Student: Here is the target, MmcQ protein from Lactobacillaceae: MVTRQTIFDYIEDNYGVKPEYTFKSYPKYAALKNLQGKWFGLVMNVPREKLGLSGTAEVDVLDVKIDPELGSILREQPAYLAGYHMNKDHWLTILLDQVDDQTALQLLDGSYQLVTKKGSRLS

And here is the starting minibinder, 67 residues long: QELTEFPRELIAQDPEAYYGTGPSLAELRNPNTPLGRDYAAAKRELARKLLASSPAFRREYRRRFGQ

Folding the sequences together gives this model.
């Protein structure tokens, strides 16, 4: 299990950025952008049923960018879903209550690296 | 139905995140360009970390790629 606060502490400590709460209808949804304004993550609180899961409780999820091959490997595990609300070829949804902090932060950092390096890797 | 509340706000703020209008996978996978080499390096580094830290990822990766 990893919390959204652990995610937010990590990006501040390592990337110098803070979560941005820019969604009027979803005040708890937090956009994660690098210093150049490129999205590398999105934290959402989502009812389980909207994710195709049993029950109605809200769970925190993190969307990250990922290569589709690696994403498809991860989606063999129940903790990972096709990108919720995002382009499903390049985004993965992580159920934060079903992963440890090391794995979640590795995936988050992978997303950050895909969008941040020189040469506009993913524009 | 799926495009009622949140997708509209997301599209207004970053249509590329929703529609995926960046470089194509073919461009990202071209080993003869700086973009393709940087993409391959980032993918390889993440795979290396996941192989080291996740037995489930390692098992499925090996099943697909014979490692």
């Amino acid at each position: 299990m990893v919390t959204r606060q652990t995610i937010f502490d990590y990006i501040e400590d390592n990337y110098g950025v803070k979560p941005e709460y820019t969604f009027k209808s979803y005040p708890k949804y937090a956009a994660l952008k690098n210093l150049q304004g490129k999205w590398f993550g999105l934290v959402m609180n989502v009812p389980r049923e909207k994710l195709g899961l049993s029950g109605t409780a809200e769970v925190d999820v993190l969307d990250v960018k990922i290569d589709p091959e690696l994403g498809s490997i991860l989606r063999e595990q129940p903790a990972y879903l096709a990108g919720y609300h995002m382009n499903k070829d390049h985004w993965l949804t992580i159920l934060l209550d079903q992963v440890d902090d090391q794995t979640a932060l590795q995936l988050l950092d992978g997303s950050y690296q895909l969008v941040t390096k020189k040469g506009s890797r993913l524009s | 139905q799926e495009l009622t509340e949140f997708p509209r706000e997301l599209i207004a703020q970053d249509p590329e995140a929703y529609y995926g209008t960046g470089p194509s996978l073919a461009e990202l996978r071209n080993p003869n360009t700086p973009l393709g080499r940087d993409y391959a390096a980032a993918k390889r580094e993440l795979a290396r970390k996941l192989l080291a830290s996740s037995p489930a990822f390692r098992r499925e990766y090996r099943r697909r790629f014979g490692q």

Where do they meet?

Tutor: Binder helices 1 and 2 cover an aromatic patch around target Phe23, Trp39 and His85. Helices 3 to 5 lie along a hydrophobic stretch including target Pro68, Leu70, Ile73 and Leu107, bordered by acidic residues. All structures and outcomes here come from computation, not experiment.

Student: Each trial modifies the best design so far, the parent. What does Glu9Asn do in helix 1?

Tutor: Predicted binding is essentially unchanged, so the parent stays. Glu9 hydrogen-bonds to target Lys24 and Ser25. The shorter asparagine bonds to target Thr22 instead, while binder Gln13 loses that partner and binder Glu5 picks up the Lys24 backbone. These exchanges may cancel out.

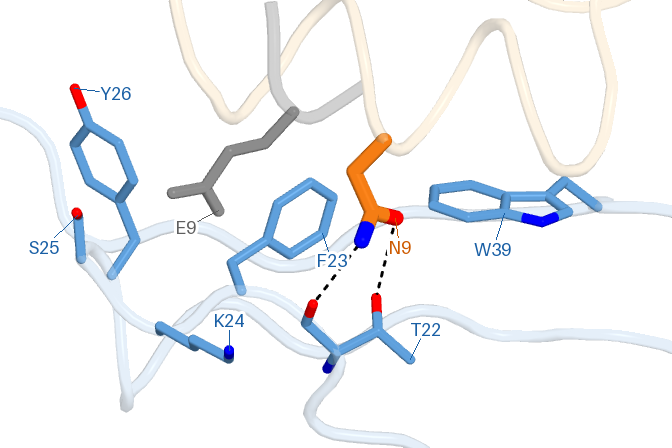
Glu9Asn near target Thr22, Phe23, Lys24 and Ser25, with the old side chain gray, the new one orange and target residues blue. These views use one predicted model apiece and draw its polar contacts as dashes; some don't hold up in repeat predictions, and the text doesn't count them.

Student: What about Glu5His, Glu9Ile and Leu46Met together?

Tutor: They are predicted to be neutral and are set aside. His5 finds no stable partner. Ile9 loses glutamate's hydrogen bonds but still meets target Phe23, suggesting those bonds are dispensable. In helix 4, Met46 gives up target Ile66 while keeping hydrophobic contact with Leu70 and Leu107.

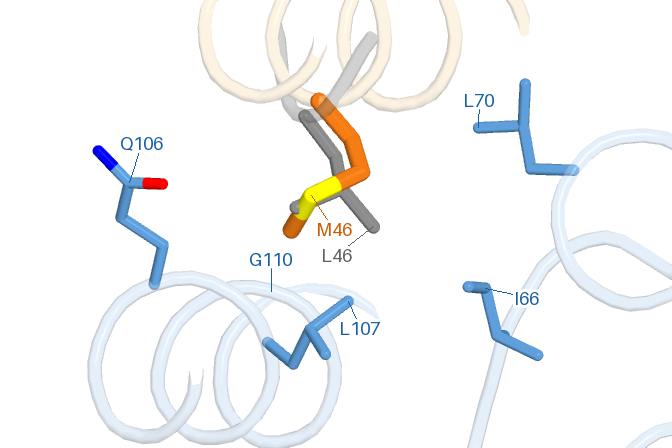
Leu46Met beside target Ile66, Leu70 and Leu107.

Student: And Pro23Gln, in a binder loop?

Tutor: It ties with the parent in silico. Neither residue engages the target steadily, which probably explains the indifference.

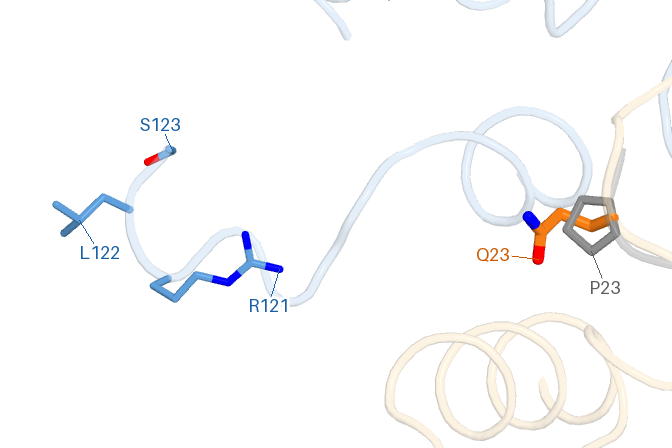
Pro23Gln with target Arg121, Leu122 and Ser123.

Student: How do Leu28Met, Leu50Arg and Ala56Asp fare?

Tutor: The modelled interaction gets far weaker, and the binder cannot be placed reliably. In the parent, Leu28 grazes target His90, Leu50 rests against target Leu107, and Ala56 meets target Gln77. Putting a charge against that leucine is a plausible cause, though the trial does not isolate it.

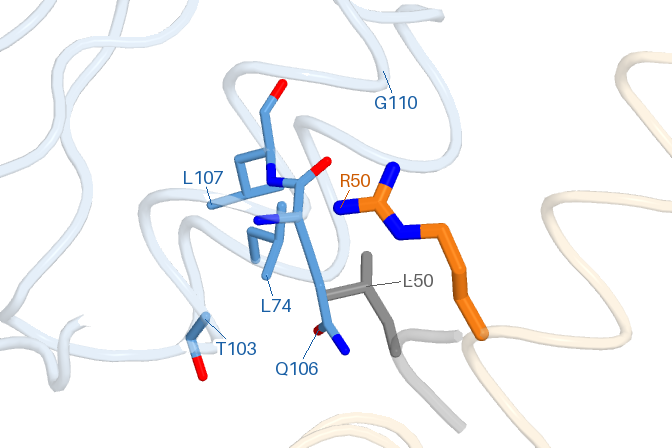
Leu50Arg laid onto the parent's pose, near target Leu74, Thr103 and Leu107.

Student: What happens with Pro7Glu and Leu25Tyr?

Tutor: Predicted binding is improved, and this becomes the parent. Glu7 keeps proline's contact with target His85 and may suit helix 1 better. In helix 3, Tyr25 retains leucine's packing against target Pro68 and His90 and adds a hydrogen bond to target Asp67. Either replacement could be responsible.

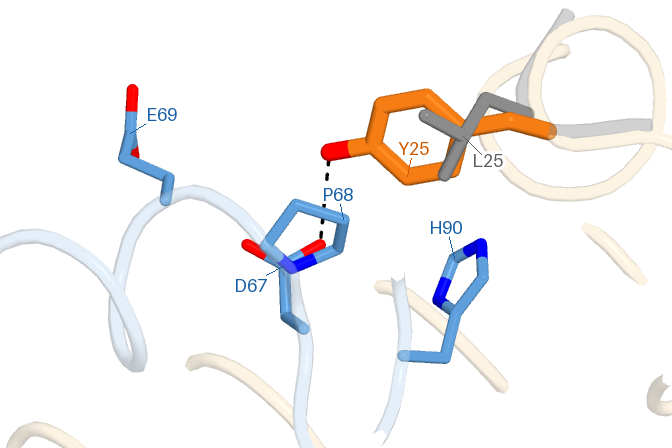
Leu25Tyr beside target Asp67, Pro68 and His90.

Student: And Thr4Ser with Ala47Arg?

Tutor: The pair is predicted to be neutral and is not kept. The smaller Ser4 loses threonine's contact with target His85. Arg47 lies against target Leu70 as alanine did, with no salt bridge to show for its charge.

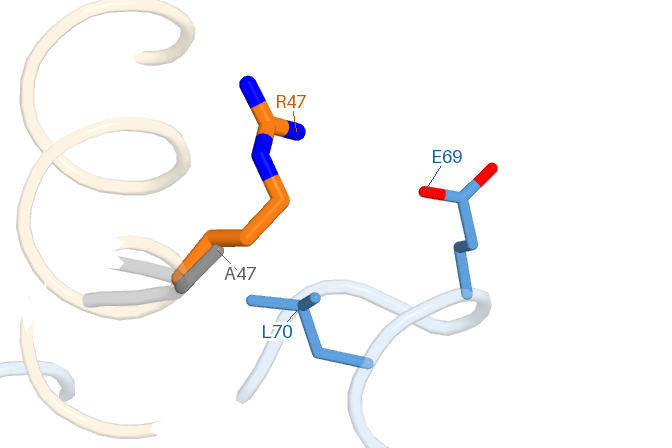
Ala47Arg near target Glu69 and Leu70.

Student: What of Leu3Pro, Tyr25Leu and Pro34Ala?

Tutor: This variant outperforms the parent in silico and replaces it. Restoring Leu25 removes the hydrogen bond to target Asp67, so that bond appears unnecessary. Binder positions 3 and 34 have no lasting target contact before or after. Binder Leu10 now reaches target His85, but the contacts do not clearly explain the gain.

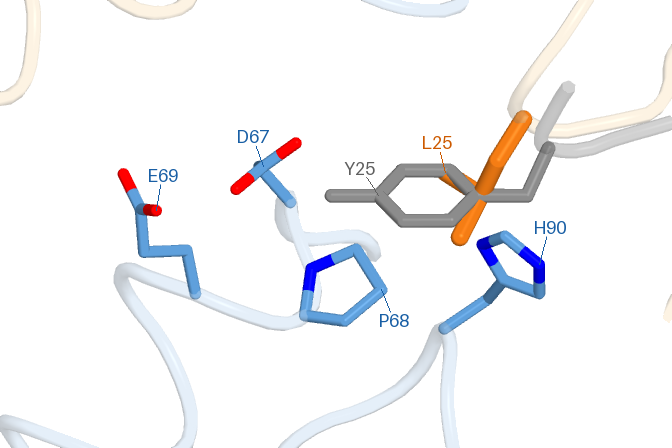
Tyr25Leu beside target Asp67, Pro68 and His90.

Student: What does Lys43Arg do in helix 4?

Tutor: The modelled interaction holds steady, and Lys43 stays. Both side chains form salt bridges with target Asp67 and Glu69 and lean on target Leu70, so either long, positive residue seems to serve.

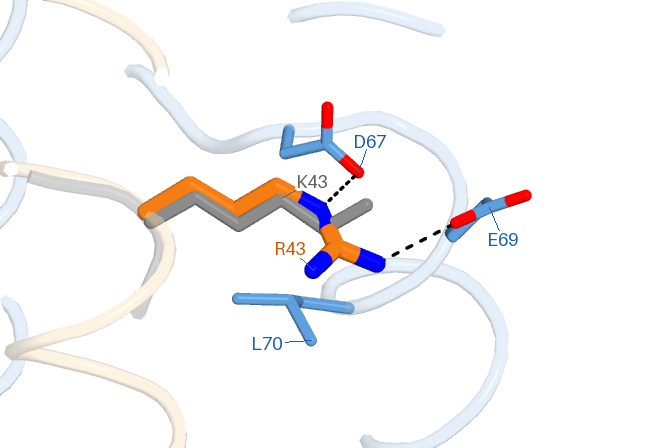
Lys43Arg with target Asp67, Glu69 and Leu70.

Student: And Leu46Lys with Leu50Gln, along the same helix?

Tutor: They are predicted to be strongly deleterious, leaving no trustworthy bound arrangement. The parent's Leu46 nestles among target Ile66, Leu70, Gln106 and Leu107, and its Leu50 also covers Leu107. Charged or polar groups would have to shed water to occupy this largely oily surface, probably with little compensation.

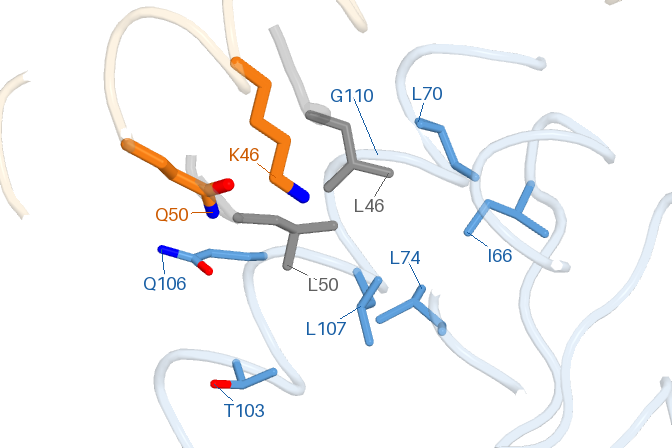
Leu46Lys and Leu50Gln laid onto the parent's pose, near target Ile66, Leu70 and Leu107.

Student: How about Asp14Asn, in the loop after helix 1?

Tutor: The modelled interaction gets stronger, and Asn14 is carried forward. Both residues sit against target Trp39, and no new contact accounts for the gain. Since their sizes are similar, a reasonable inference is that a neutral amide suits the aromatic ring better than a negative charge.

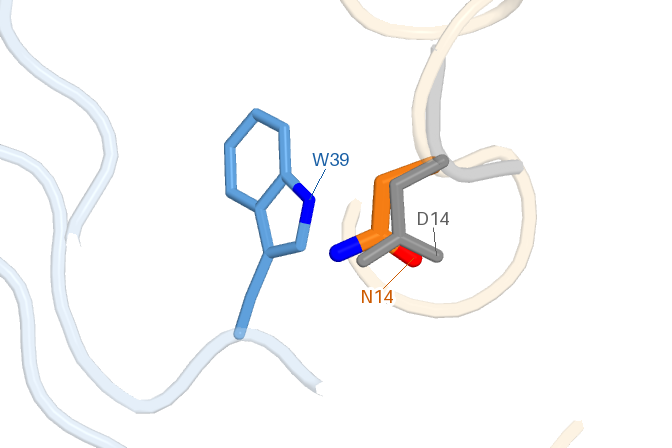
Asp14Asn beside target Trp39.

Student: What does Ala17Gly do in helix 2?

Tutor: It leaves predicted binding about the same. Removing the methyl group costs packing against target Met86 and Trp91, but the backbone hydrogen bond to target Asn87 survives. New contacts from binder Tyr18 and Tyr19 may compensate.

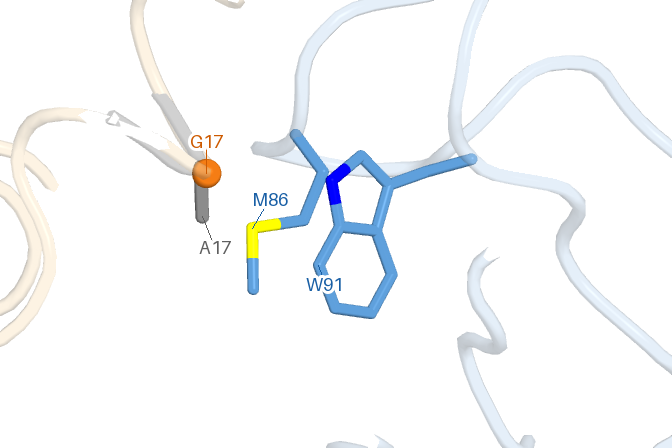
Ala17Gly near target Met86 and Trp91.

Student: And Ala17Leu with Lys49Arg?

Tutor: They match the parent in silico, so it stays. Leu17 keeps the backbone bond and additionally reaches target Trp39, while helix 1 loses some contacts. Arg49 preserves lysine's salt bridge to target Asp109. Binder position 17 apparently accepts several sizes, perhaps because its hydrogen bond needs no side chain.

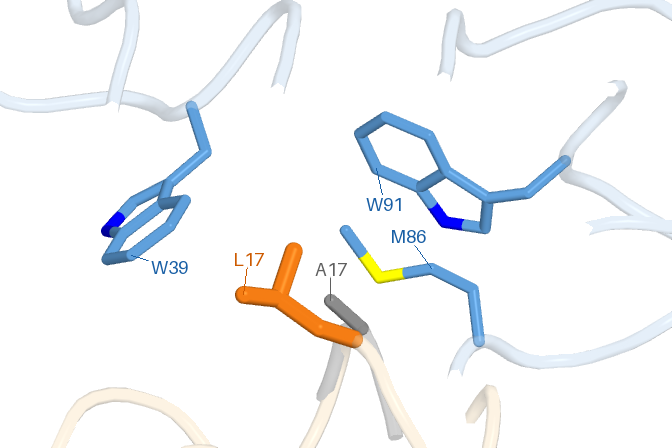
Ala17Leu with target Trp39, Met86 and Trp91.

Student: What about Ser53Leu, in helix 4?

Tutor: It is predicted to be neutral and is not adopted. Serine's hydrogen bond to target Gln106 gives way to packing against target Gln102 and Gln106, seemingly an even trade.

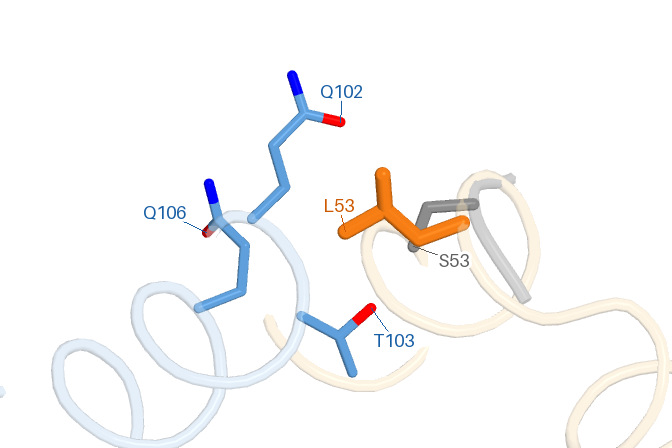
Ser53Leu near target Gln102, Thr103 and Gln106.

Student: How do Asn14Met, Lys43Ile and Arg64Thr turn out?

Tutor: Predicted binding is reduced. Met14 adds contact with target Trp91, and Ile43 with target Leu114, but the salt bridges to target Asp67 and Glu69 disappear. In helix 5, Thr64 loses arginine's bridge to target Glu76 and its hydrogen bonds to target Ser72. The lost charge pairing probably outweighs the extra packing, although no single replacement can be blamed.

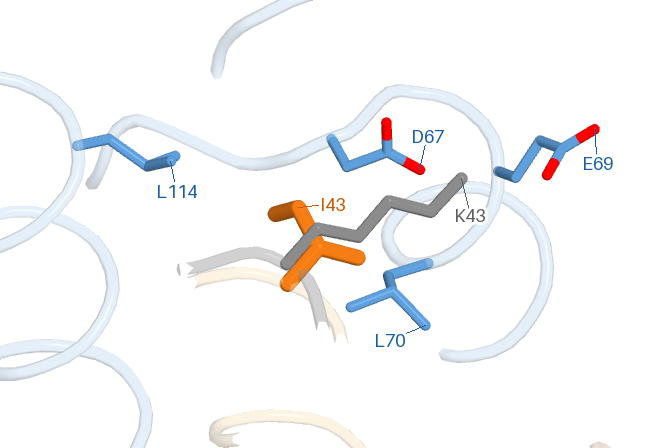
Lys43Ile among target Asp67, Glu69, Leu70 and Leu114.

Student: And Leu46Met, Ala47Leu and Lys49Val?

Tutor: There is no real change in predicted binding. Met46 and Leu47 keep target Leu70 under nonpolar side chains. Val49 still touches target Gln106 but cannot pair with target Asp109, so that salt bridge seems dispensable, at least in this combination.

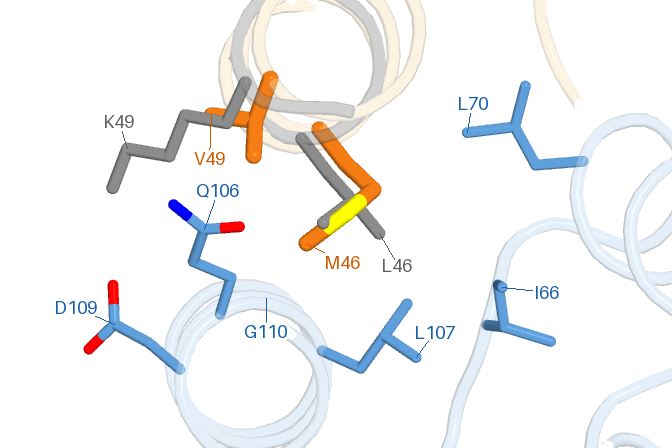
Leu46Met and Lys49Val near target Leu70, Gln106, Leu107 and Asp109.

Student: What comes of Glu7Asn with Tyr39Ser?

Tutor: The variant underperforms by a wide margin in silico. Asn7 keeps a hydrogen bond to target His85 but no longer packs against it. In helix 4, Tyr39 spans target Asp67 and Leu114 and hydrogen-bonds to the aspartate, whereas the small serine holds neither. Losing the tyrosine looks the likelier cause, though it is not tested alone.

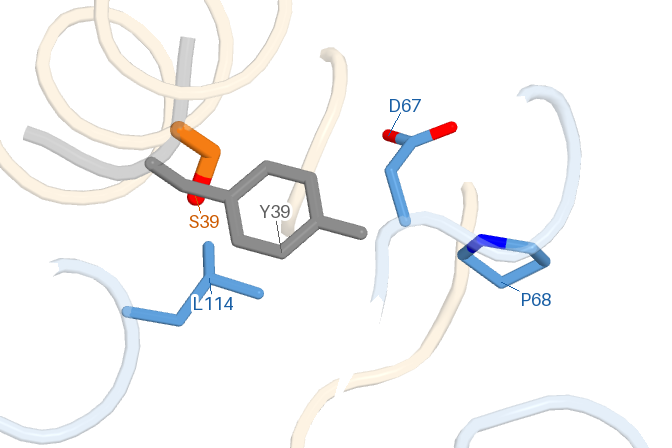
Tyr39Ser with target Asp67, Pro68 and Leu114.

Student: What about Asp38Glu, Ala42Arg and Lys43Gly, all in helix 4?

Tutor: The modelled interaction gets weaker. Glu38 trades contact with target Lys118 for a hydrogen bond to target Ser120, and Arg42 keeps target Leu114 but loses Gln113. Gly43 forfeits lysine's salt bridges and may loosen the helix. This again suggests, without isolating it, that the positive charge there matters.

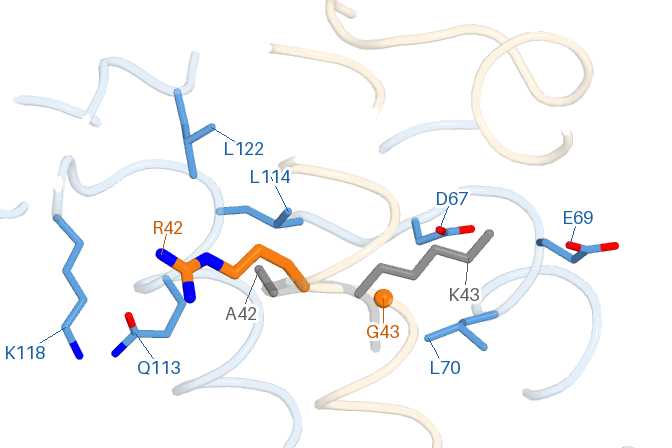
Ala42Arg and Lys43Gly near target Asp67, Glu69, Gln113 and Leu114.

Student: And Thr4Tyr with Tyr19Phe?

Tutor: The pair is predicted to be deleterious. Thr4 only brushes target His85, and Tyr4 has no settled partner. In helix 2, residue 19 skims target Asn87 with or without its hydroxyl. Packing shifts a little elsewhere, but the contacts offer no clear explanation.

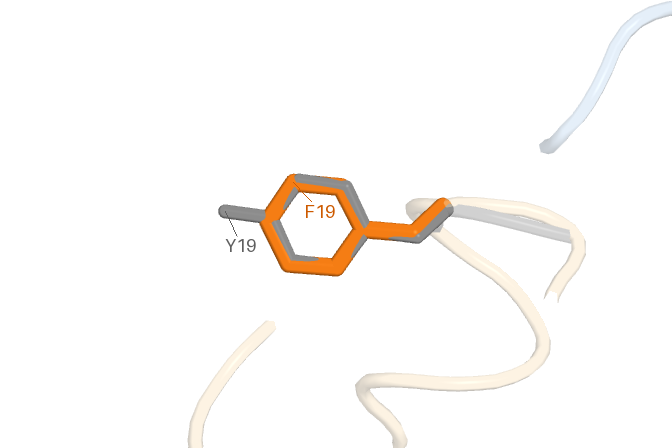
Tyr19Phe, with no target residue close enough to be drawn.

Student: Which design comes out best overall?

Tutor: The one carrying Leu3Pro, Pro7Glu, Asp14Asn and Pro34Ala, which far outperforms the start in silico: QEPTEFERELIAQNPEAYYGTGPSLAELRNPNTALGRDYAAAKRELARKLLASSPAFRREYRRRFGQ

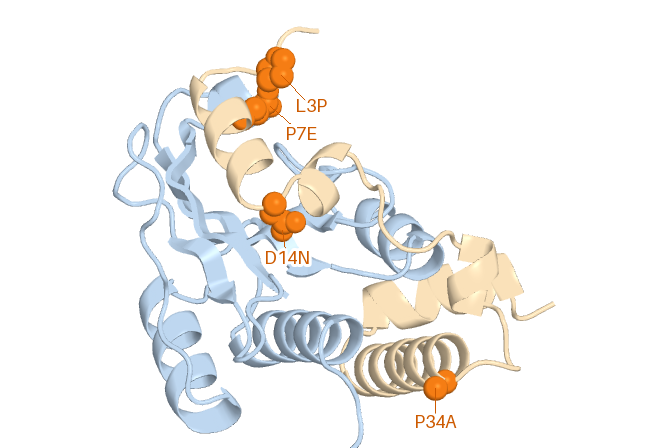
The final complex, with the target pale blue, the binder pale orange and side chains that differ from the start as orange spheres.

Student: So what does this target want from a binder?

Tutor: The predictions favor hydrophobic side chains at binder positions 46 and 50, over target Leu70 and Leu107: leucine at both, with methionine tolerated at 46. They also favor tyrosine at 39 and lysine or arginine at 43, facing the acidic edge at target Asp67 and Glu69, and possibly Arg64 opposite target Glu76. Much of this is inferred from combined replacements.

On the aromatic patch, binder Phe6 and Leu10 supply packing, though neither is varied, and Asn14 is preferred to aspartate beside target Trp39. Binder positions 9, 17, 47, 49 and 53 appear more forgiving. The changes to avoid are polar or charged residues at 46 and 50, a small residue at 39, and loss of the positive charge at 43.